Sequential mutations in a two-helix minibinder against a bacterial methyltransferase

The target is methylated-DNA--protein-cysteine methyltransferase from Bacteria, and the binder is a minibinder of 63 residues.

Target sequence: MTVRWTVVDTPIGPLSCAVDDIGLCALQFGALDVVQDVDPLLDDVAGQLRAYFAGELVEFTVPVSVRRGSDFERAVWAELSRIPYGETHTYGEVARAVGEPDAARAVGVACNRNPVAVVVPCHRVVGAGGKLVGFGGGLPRKRHLLELEARVRMEHDWLA

Starting binder sequence: DLDYLEYEIKFLRRQIEEVEEYIEESKEEGDEEEVEELEQFLKEVKKELKNVEREYEREKKKQ

Here is the predicted structure of the unmutated complex.
Amino acid sequence: MTVRWTVVDTPIGPLSCAVDDIGLCALQFGALDVVQDVDPLLDDVAGQLRAYFAGELVEFTVPVSVRRGSDFERAVWAELSRIPYGETHTYGEVARAVGEPDAARAVGVACNRNPVAVVVPCHRVVGAGGKLVGFGGGLPRKRHLLELEARVRMEHDWLA
Amino acid sequence: DLDYLEYEIKFLRRQIEEVEEYIEESKEEGDEEEVEELEQFLKEVKKELKNVEREYEREKKKQ
């Protein structure tokens, strides 16, 4: 399976994206030194990312290809995808949701191992006192994503 | 796919560095349970990195 790459410029800096024949298999902060490809799925990913950062997209519809991860990690990532746009859950809440109520720290580790940042929304998980909050791409980026989603949700509530 | 394996190696190395920093912070806070759990995670990530590095070298020889 040939993996195809692109780099998407966003308000939080460049994001490097990879797709395989199944879907989006990597989304990472920063510009990787890769040969960029022309591909319809990459175009769709880029378009959805641009819409997301413009505040126009609240749910990604690109397929996600999880190429690695334990059963626990995959359960955590699936639970992250259920957190609604503009909401946050704590590490403990996610741990309870995956059936491991004492595993809040392990949830944080799984969030840090998320292969598809933003689309699998690890930024929506927060902790008391900020522990493990900075694993995924740094606190400034996490704050930006949370503030964007909060602003858009507040605008939606005003218009409703 | 050498580009993807190279990405995975860089990703795992960055994860190791970040976890090592959290271990030091947790030691300074005296959270012994967190340190033990983070050290176990670090061991698992290092093992995964070695596996991916072996896969990369095997794939590179085919090139």

Both the structures and the verdicts on binding described here are computed predictions of the interface, and none of them has been measured.

Trial 1 combines three mutations in the binder's second helix, E37->D, F41->H and V45->I, and together they are predicted to be beneficial relative to the starting design, the first incumbent. H41 still rests on target V109, as F41 did, and D37 keeps only the slight contact with target R105 that E37 had. I45 now lies against target R113, where V45 made little contact. Elsewhere, binder F11 reaches target P115 and Q15 hydrogen-bonds to R113, while E29 loses its salt bridge with target K131. The larger nonpolar side chain at 45 may contribute, but the trial does not separate the three mutations. All three are carried forward.

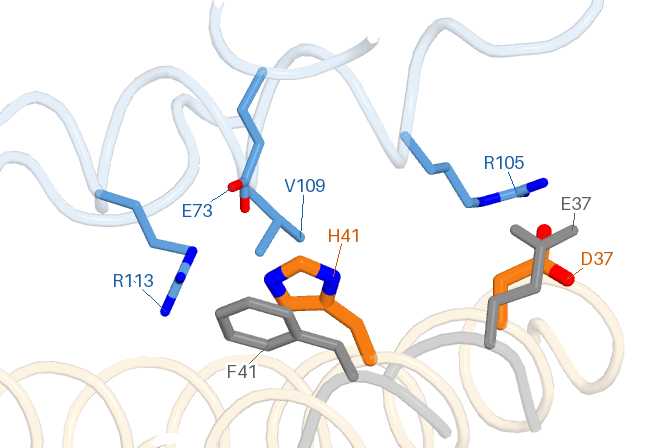
Close-up of F41->H and E37->D in trial 1, with the old side chains in gray, the new ones in orange and target residues E73, R105, V109 and R113 in blue. Throughout, dashed lines are the polar contacts of just the one model drawn; the discussion ignores those that don't recur across predictions.

Trial 2 makes a single mutation in the first helix, Y4->F, and its predicted effect is neutral. Y4 sits against target V3, W5, C25 and R67 and hydrogen-bonds to the backbone of C25. F4 gives up that hydrogen bond but keeps all four neighbors and adds A18 and A26. The aromatic ring probably does most of the work here, with the extra nonpolar contact offsetting the lost hydroxyl. The incumbent keeps Y4.

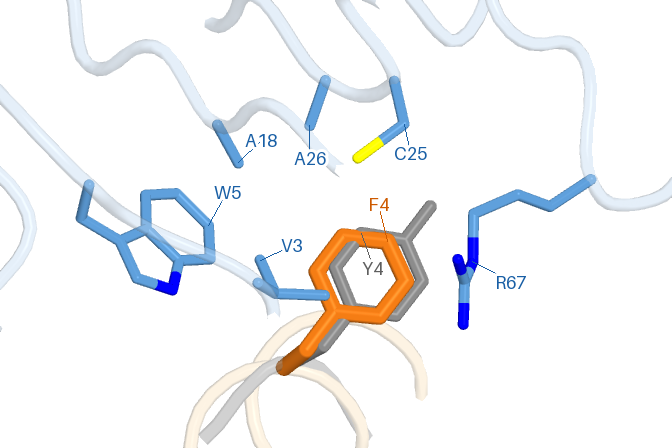
Close-up of Y4->F in trial 2, with target residues V3, W5, A18, C25, A26 and R67.

Trial 3 pairs F11->Y in the first helix with L38->E in the second, and the pair is predicted to be strongly deleterious. In the incumbent, F11 lies against target Q28, R113, N114 and P115, and L38 has a marginal contact with V109. The model does not place the variant reliably, so its new contacts cannot be read. A charge at 38, close to nonpolar V109, is a plausible cause, but the added hydroxyl at 11 could matter as well. Neither mutation is kept.

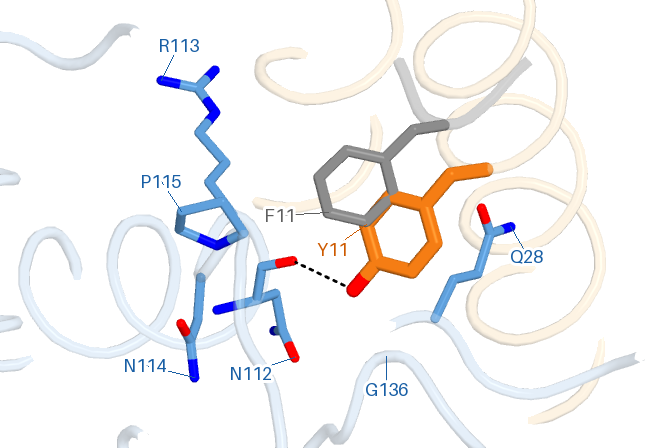
Close-up of F11->Y in trial 3, with target residues Q28, N112, R113, N114, P115 and G136.

Trial 4 brings together E18->M, I45->D and E48->H, a set predicted to be tolerated, with no clear change from the incumbent. The binder shifts on the target. M18 now meets target F29, D45 replaces nonpolar contact with R113 by a salt bridge, and H48 loses the salt bridge that E48 made with R113. Binder Y7 gains V3 and C25, whereas Y4 loses V3 and W5. An acid at 45 suits the positive charge of R113, which may help balance the loss at 48. The incumbent stands unchanged.

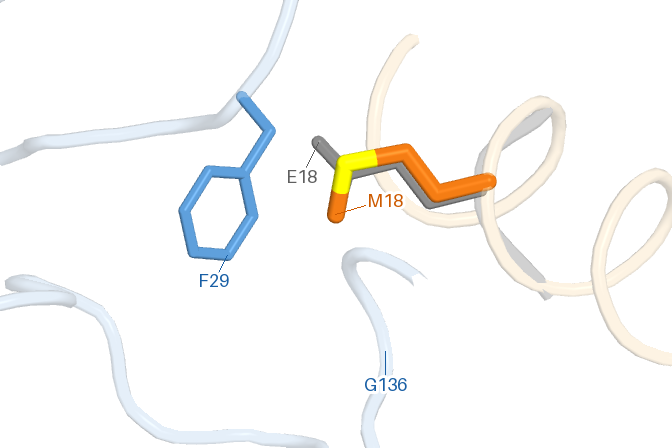
Close-up of E18->M in trial 4, with the old binder laid onto the new pose and target residues F29 and G136 drawn.

Trial 5 tests H41->W in the second helix, and the mutation is predicted to be damaging. H41 sits against target V109 in the incumbent. With tryptophan there, the model no longer settles on a dependable arrangement, so no replacement contacts can be described. The much larger side chain may not fit in the space that histidine occupies, though this remains an inference. H41 stays.

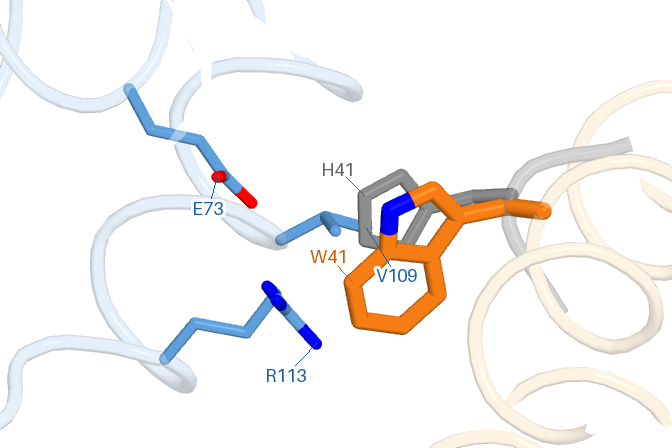
Close-up of H41->W in trial 5, with target residues E73, V109 and R113.

Trial 6 changes E25->A in the first helix, and the predicted effect is neutral. Neither the glutamate nor the alanine has a lasting contact with the target, which fits the absence of any clear change: removing a charge that has no partner should cost little. E25 remains in the incumbent.

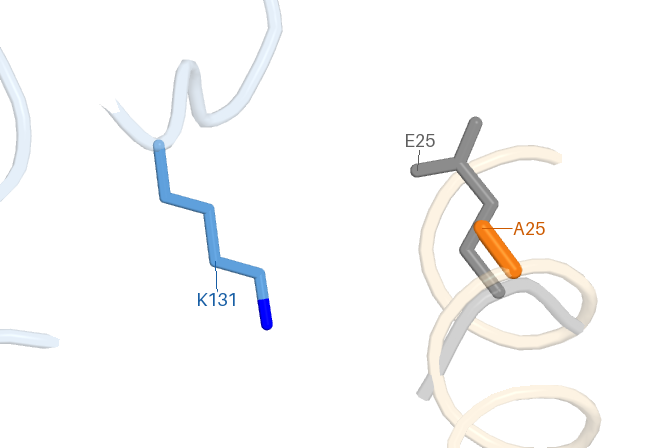
Close-up of E25->A in trial 6, with target residue K131.

Trial 7 joins D1->A in the N-terminal loop with F11->Y and E29->R in the first helix, and the predicted effect of the three is negative. D1 had rested on target V3 and hydrogen-bonded to its backbone, and F11 had covered Q28, R113, N114 and P115, while E29 had no steady partner. The variant's pose is too uncertain to show what replaces these contacts. Alanine cannot make the side-chain hydrogen bond of D1, which may be part of the cost, but the trial cannot assign it. None of the three is adopted.

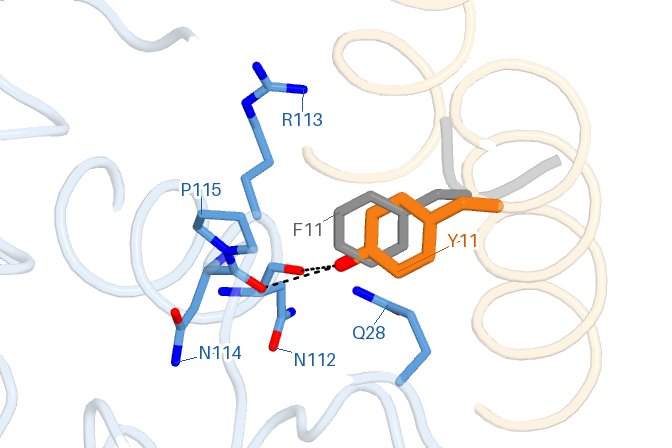
Close-up of F11->Y in trial 7, with target residues Q28, N112, R113, N114 and P115.

Trial 8 examines F11->L alone, and the change is predicted to be tolerated. L11 keeps Q28 but gives up R113, N114 and P115. Binder Y22 also loses its hydrogen bond to N112, and E34 its salt bridge with R105. So many losses would suggest a poorer result, and the contacts do not explain why none is predicted; perhaps a nonpolar side chain is enough at this position. F11 is retained.

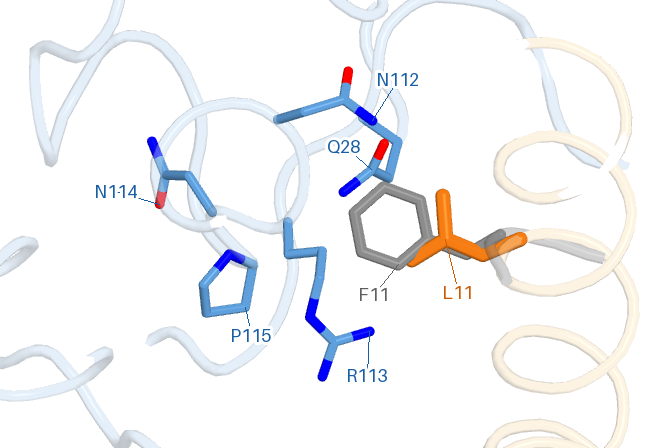
Close-up of F11->L in trial 8, with target residues Q28, N112, R113, N114 and P115.

Trial 9 combines K10->G and Y22->W, both in the first helix, and the pair is predicted to be advantageous. Position 10 has no steady target contact before or after. At position 22, the tyrosine's hydrogen bond to N112 gives way to broad contact between W22 and target G108, V109, N112 and G134. The larger aromatic surface is the likelier source of the gain, although K10->G is never tested separately. Both mutations enter the incumbent.

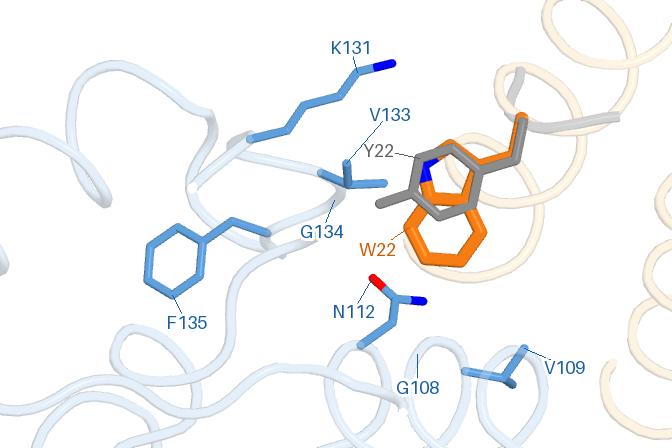
Close-up of Y22->W in trial 9, with target residues G108, V109, N112, K131, V133, G134 and F135.

Trial 10 consists of E34->A in the second helix, and it is predicted to be strongly beneficial. E34 lies against target R105 and forms a salt bridge with it; A34 keeps the contact but not the salt bridge, and neighboring D31 loses its own salt bridge with R105. In exchange, binder L38 now rests on R105 and F11 reaches N114. The smaller, uncharged alanine may leave room for L38, yet the contacts alone do not account for so large an effect. A34 is carried forward.

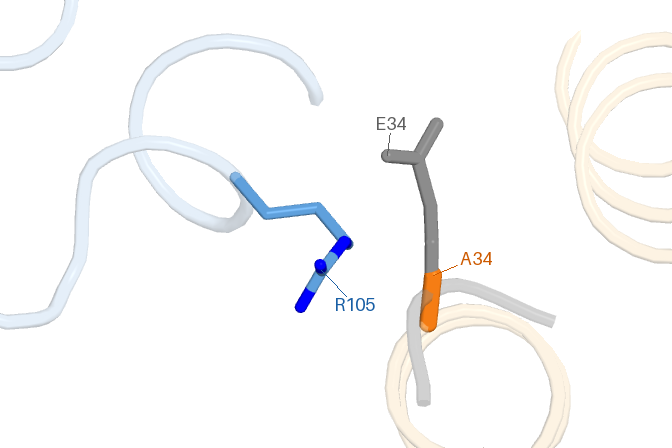
Close-up of E34->A in trial 10, with target residue R105.

Trial 11 applies E8->R in the first helix together with A34->E, which restores the original residue at 34, and the combination is predicted to be strongly damaging. E8 forms a salt bridge with target R68, and A34 sits against R105. The variant has no reliable pose. Arginine at 8 would set positive charge against positive charge, a likely source of repulsion, but the return of E34 may contribute too. The incumbent keeps E8 and A34.

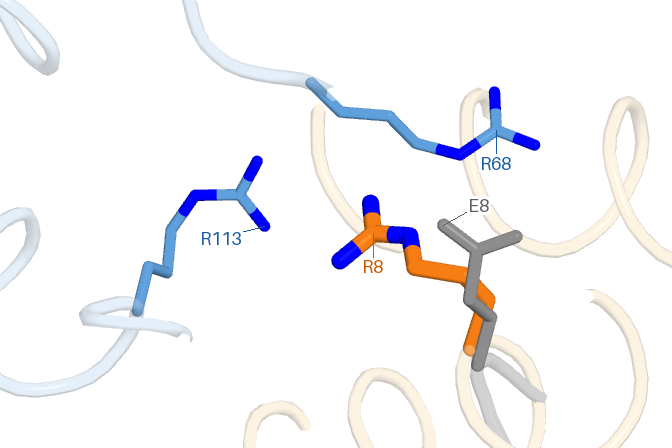
Close-up of E8->R in trial 11, with the variant laid onto the earlier design's pose and target residues R68 and R113 drawn.

Trial 12 replaces a single residue in the second helix, L38->M, and its predicted effect is strongly negative. M38 holds on to the contact with target R105 and even adds V109, while binder Y4 loses its contact with C25. Both side chains are nonpolar and similar in size, so these modest changes do not explain the severity of the result. L38 stays in place.

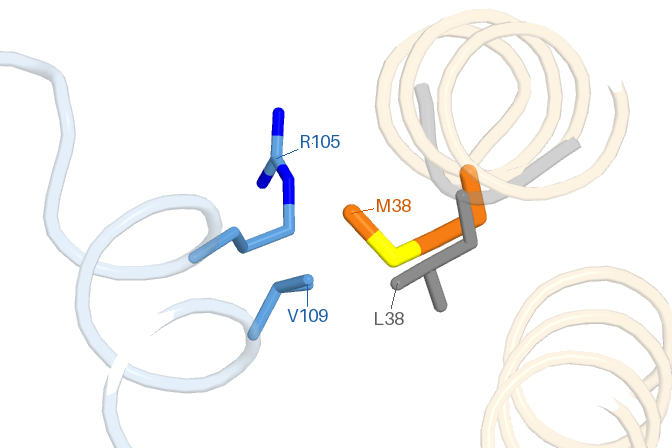
Close-up of L38->M in trial 12, with target residues R105 and V109.

Trial 13 introduces D1->L at the binder's N-terminus, and the mutation is predicted to be deleterious. D1 lies against target V3, and L1 has no steady contact with the target at all. Losing this anchor probably accounts for some of the effect; a nonpolar side chain does not recover it, even beside a nonpolar valine. D1 is kept.

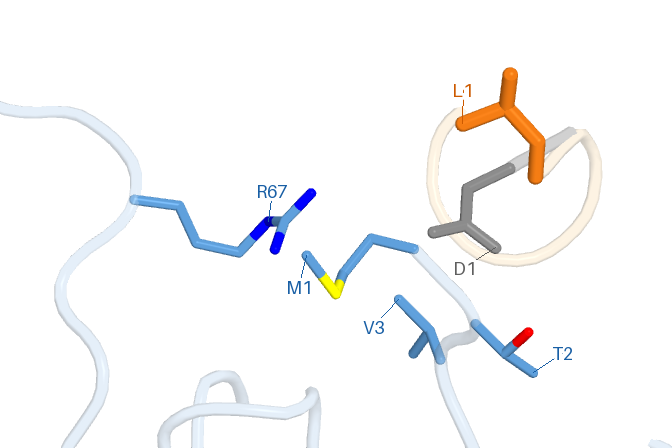
Close-up of D1->L in trial 13, with target residues M1, T2, V3 and R67.

Trial 14 tests E18->T in the first helix, which is predicted to be beneficial. E18 both touches target N112 and hydrogen-bonds to it, whereas T18 keeps only the contact. The loss of a hydrogen bond does not explain an improvement, but a shorter, uncharged side chain may simply sit more easily beside N112. T18 joins the incumbent.

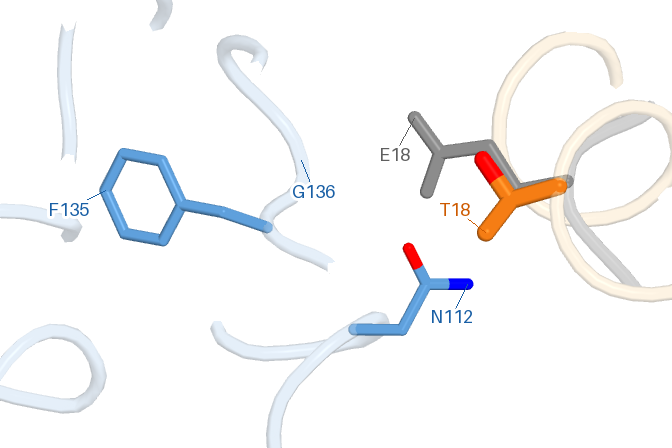
Close-up of E18->T in trial 14, with target residues N112, F135 and G136.

Trial 15 places a large aromatic residue in the second helix, D37->W, and this is predicted to be strongly deleterious. D37 rests on target R105 and forms a salt bridge with it. W37 still covers R105 and adds A106 and V109, but the salt bridge is gone, H41 loses A106 and I45 loses R113. The missing negative charge opposite R105 is a probable reason, and the added nonpolar contact does not make up for it. D37 remains.

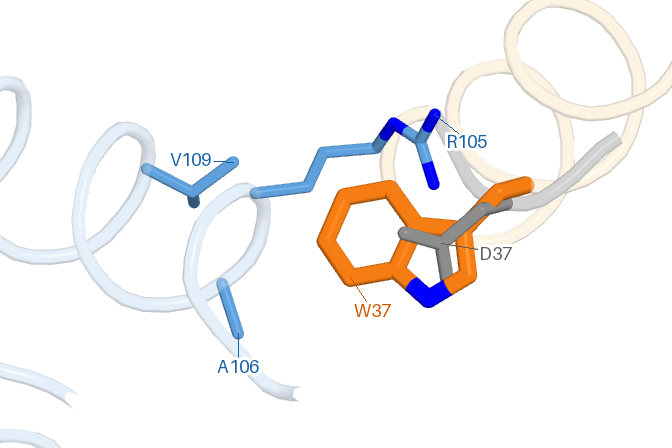
Close-up of D37->W in trial 15, with target residues R105, A106 and V109.

Trial 16 combines E8->I, F11->Y and A34->N, and the set is predicted to be strongly damaging. I8 loses the salt bridge with target R68 and most of the contact. Y11 hydrogen-bonds to the backbone of R113 but no longer touches N114 or P115, and N34 gains a hydrogen bond to R105. Binder Y4 loses C25, and L38 loses R105. Removing the charge at 8 is a reasonable suspect, but the three mutations cannot be told apart. The incumbent is unchanged.

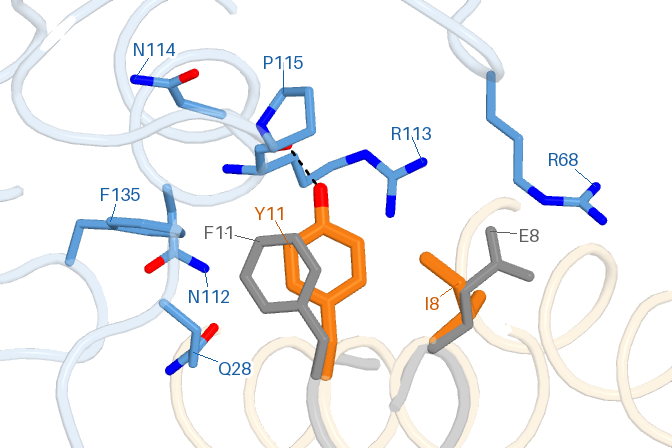
Close-up of F11->Y and E8->I in trial 16, with target residues Q28, R68, N112, R113, N114, P115 and F135.

Trial 17 pairs Y4->F with L38->Y, and the predicted effect is neutral. F4 again exchanges its hydrogen bond to the backbone of C25 for contact with A18 and A26. Y38 keeps target R105 and adds V109, the same two neighbors that M38 had in trial 12, so contacts at 38 do not explain why the two trials differ. Aromatic surface at both positions may be enough to hold the interface. Neither mutation is taken up.

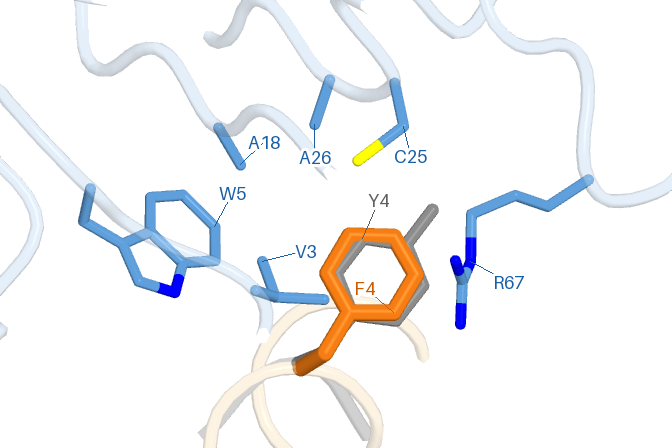
Close-up of Y4->F in trial 17, with target residues V3, W5, A18, C25, A26 and R67.

Trial 18 makes two conservative-looking changes, E8->D and D37->N, which together are predicted to be strongly deleterious. D8 preserves the salt bridge with target R68 but not the wider contact, and N37 still touches R105 without a salt bridge. D31 and E48 form new salt bridges with R105 and R68, while Y4 loses C25 and F11 loses N114. The neutral asparagine opposite R105 may be costly, as may the shorter acid at 8. E8 and D37 both stay.

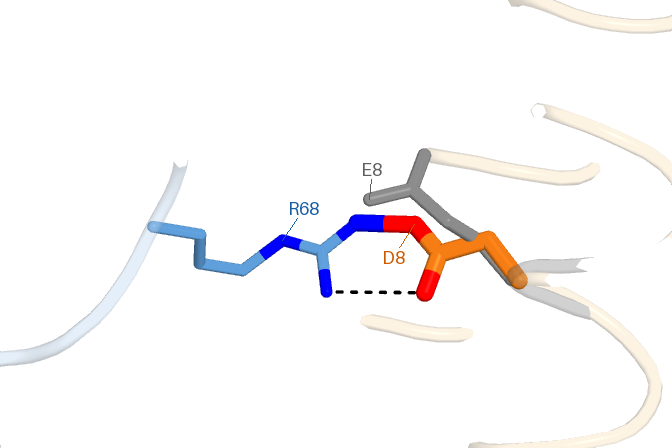
Close-up of E8->D in trial 18, with target residue R68.

Trial 19 brings D1->G, Y4->F and I45->V together, and their predicted effect is negative. G1 has no steady contact, so target V3 loses its partner at the N-terminus, although F4 still covers V3, W5, C25 and R67. V45 makes only a marginal contact with R113. Less side chain at both 1 and 45 is a likely contributor, with the shares undetermined. The incumbent is retained.

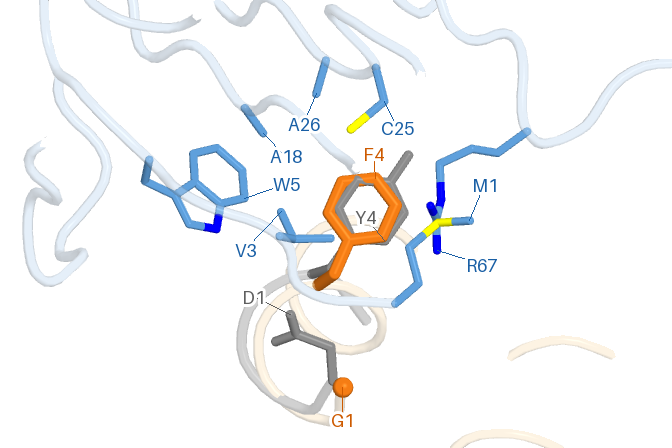
Close-up of Y4->F and D1->G in trial 19, with target residues M1, V3, W5, A18, C25, A26 and R67.

The overall best design is therefore the incumbent from trial 14, which carries K10->G, E18->T, Y22->W, E34->A, E37->D, F41->H and V45->I. It is predicted to be far better than the starting design.

Final binder sequence: DLDYLEYEIGFLRRQIETVEEWIEESKEEGDEEAVEDLEQHLKEIKKELKNVEREYEREKKKQ

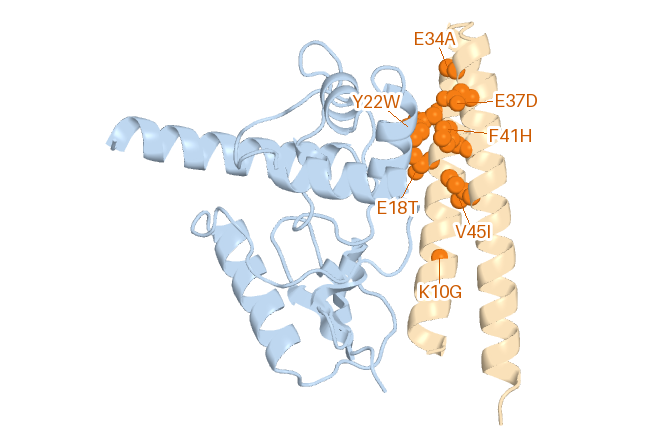
The whole final complex, with the target in pale blue, the binder in pale orange and the side chains that differ from the start shown as orange spheres.

For this target, the predictions favor a binder that pairs nonpolar and aromatic contact with well-placed acids. At the N-terminal end, position 4 calls for an aromatic ring against V3, W5, C25 and R67; tyrosine and phenylalanine appear interchangeable. Aspartate is favored at position 1, since leucine alone is predicted to be worse, and alanine and glycine appear only in combinations that also fare worse. Along the first helix, position 11 accepts phenylalanine or leucine, while tyrosine occurs only in unfavorable combinations. Threonine is favored at 18, and tryptophan at 22 is promising over G108, V109 and N112, though it arrived together with K10->G.

The arginines of the target set the pattern for charge. The predictions favor aspartate at 37 opposite R105, and a glutamate at 8 opposite R68, although position 8 is never varied alone. Acid is not welcome everywhere, however: beside the same R105, position 34 is predicted to be much better as alanine than as glutamate. Leucine is the safe choice at 38, where methionine is predicted to be poor and tyrosine is tolerated alongside Y4->F. Histidine is favored over tryptophan at 41, and isoleucine at 45 is supported only through combinations. What the predictions advise against is bulk at 37 or 41, loss of the aspartate at 1, and, more tentatively, a positive or nonpolar residue at 8.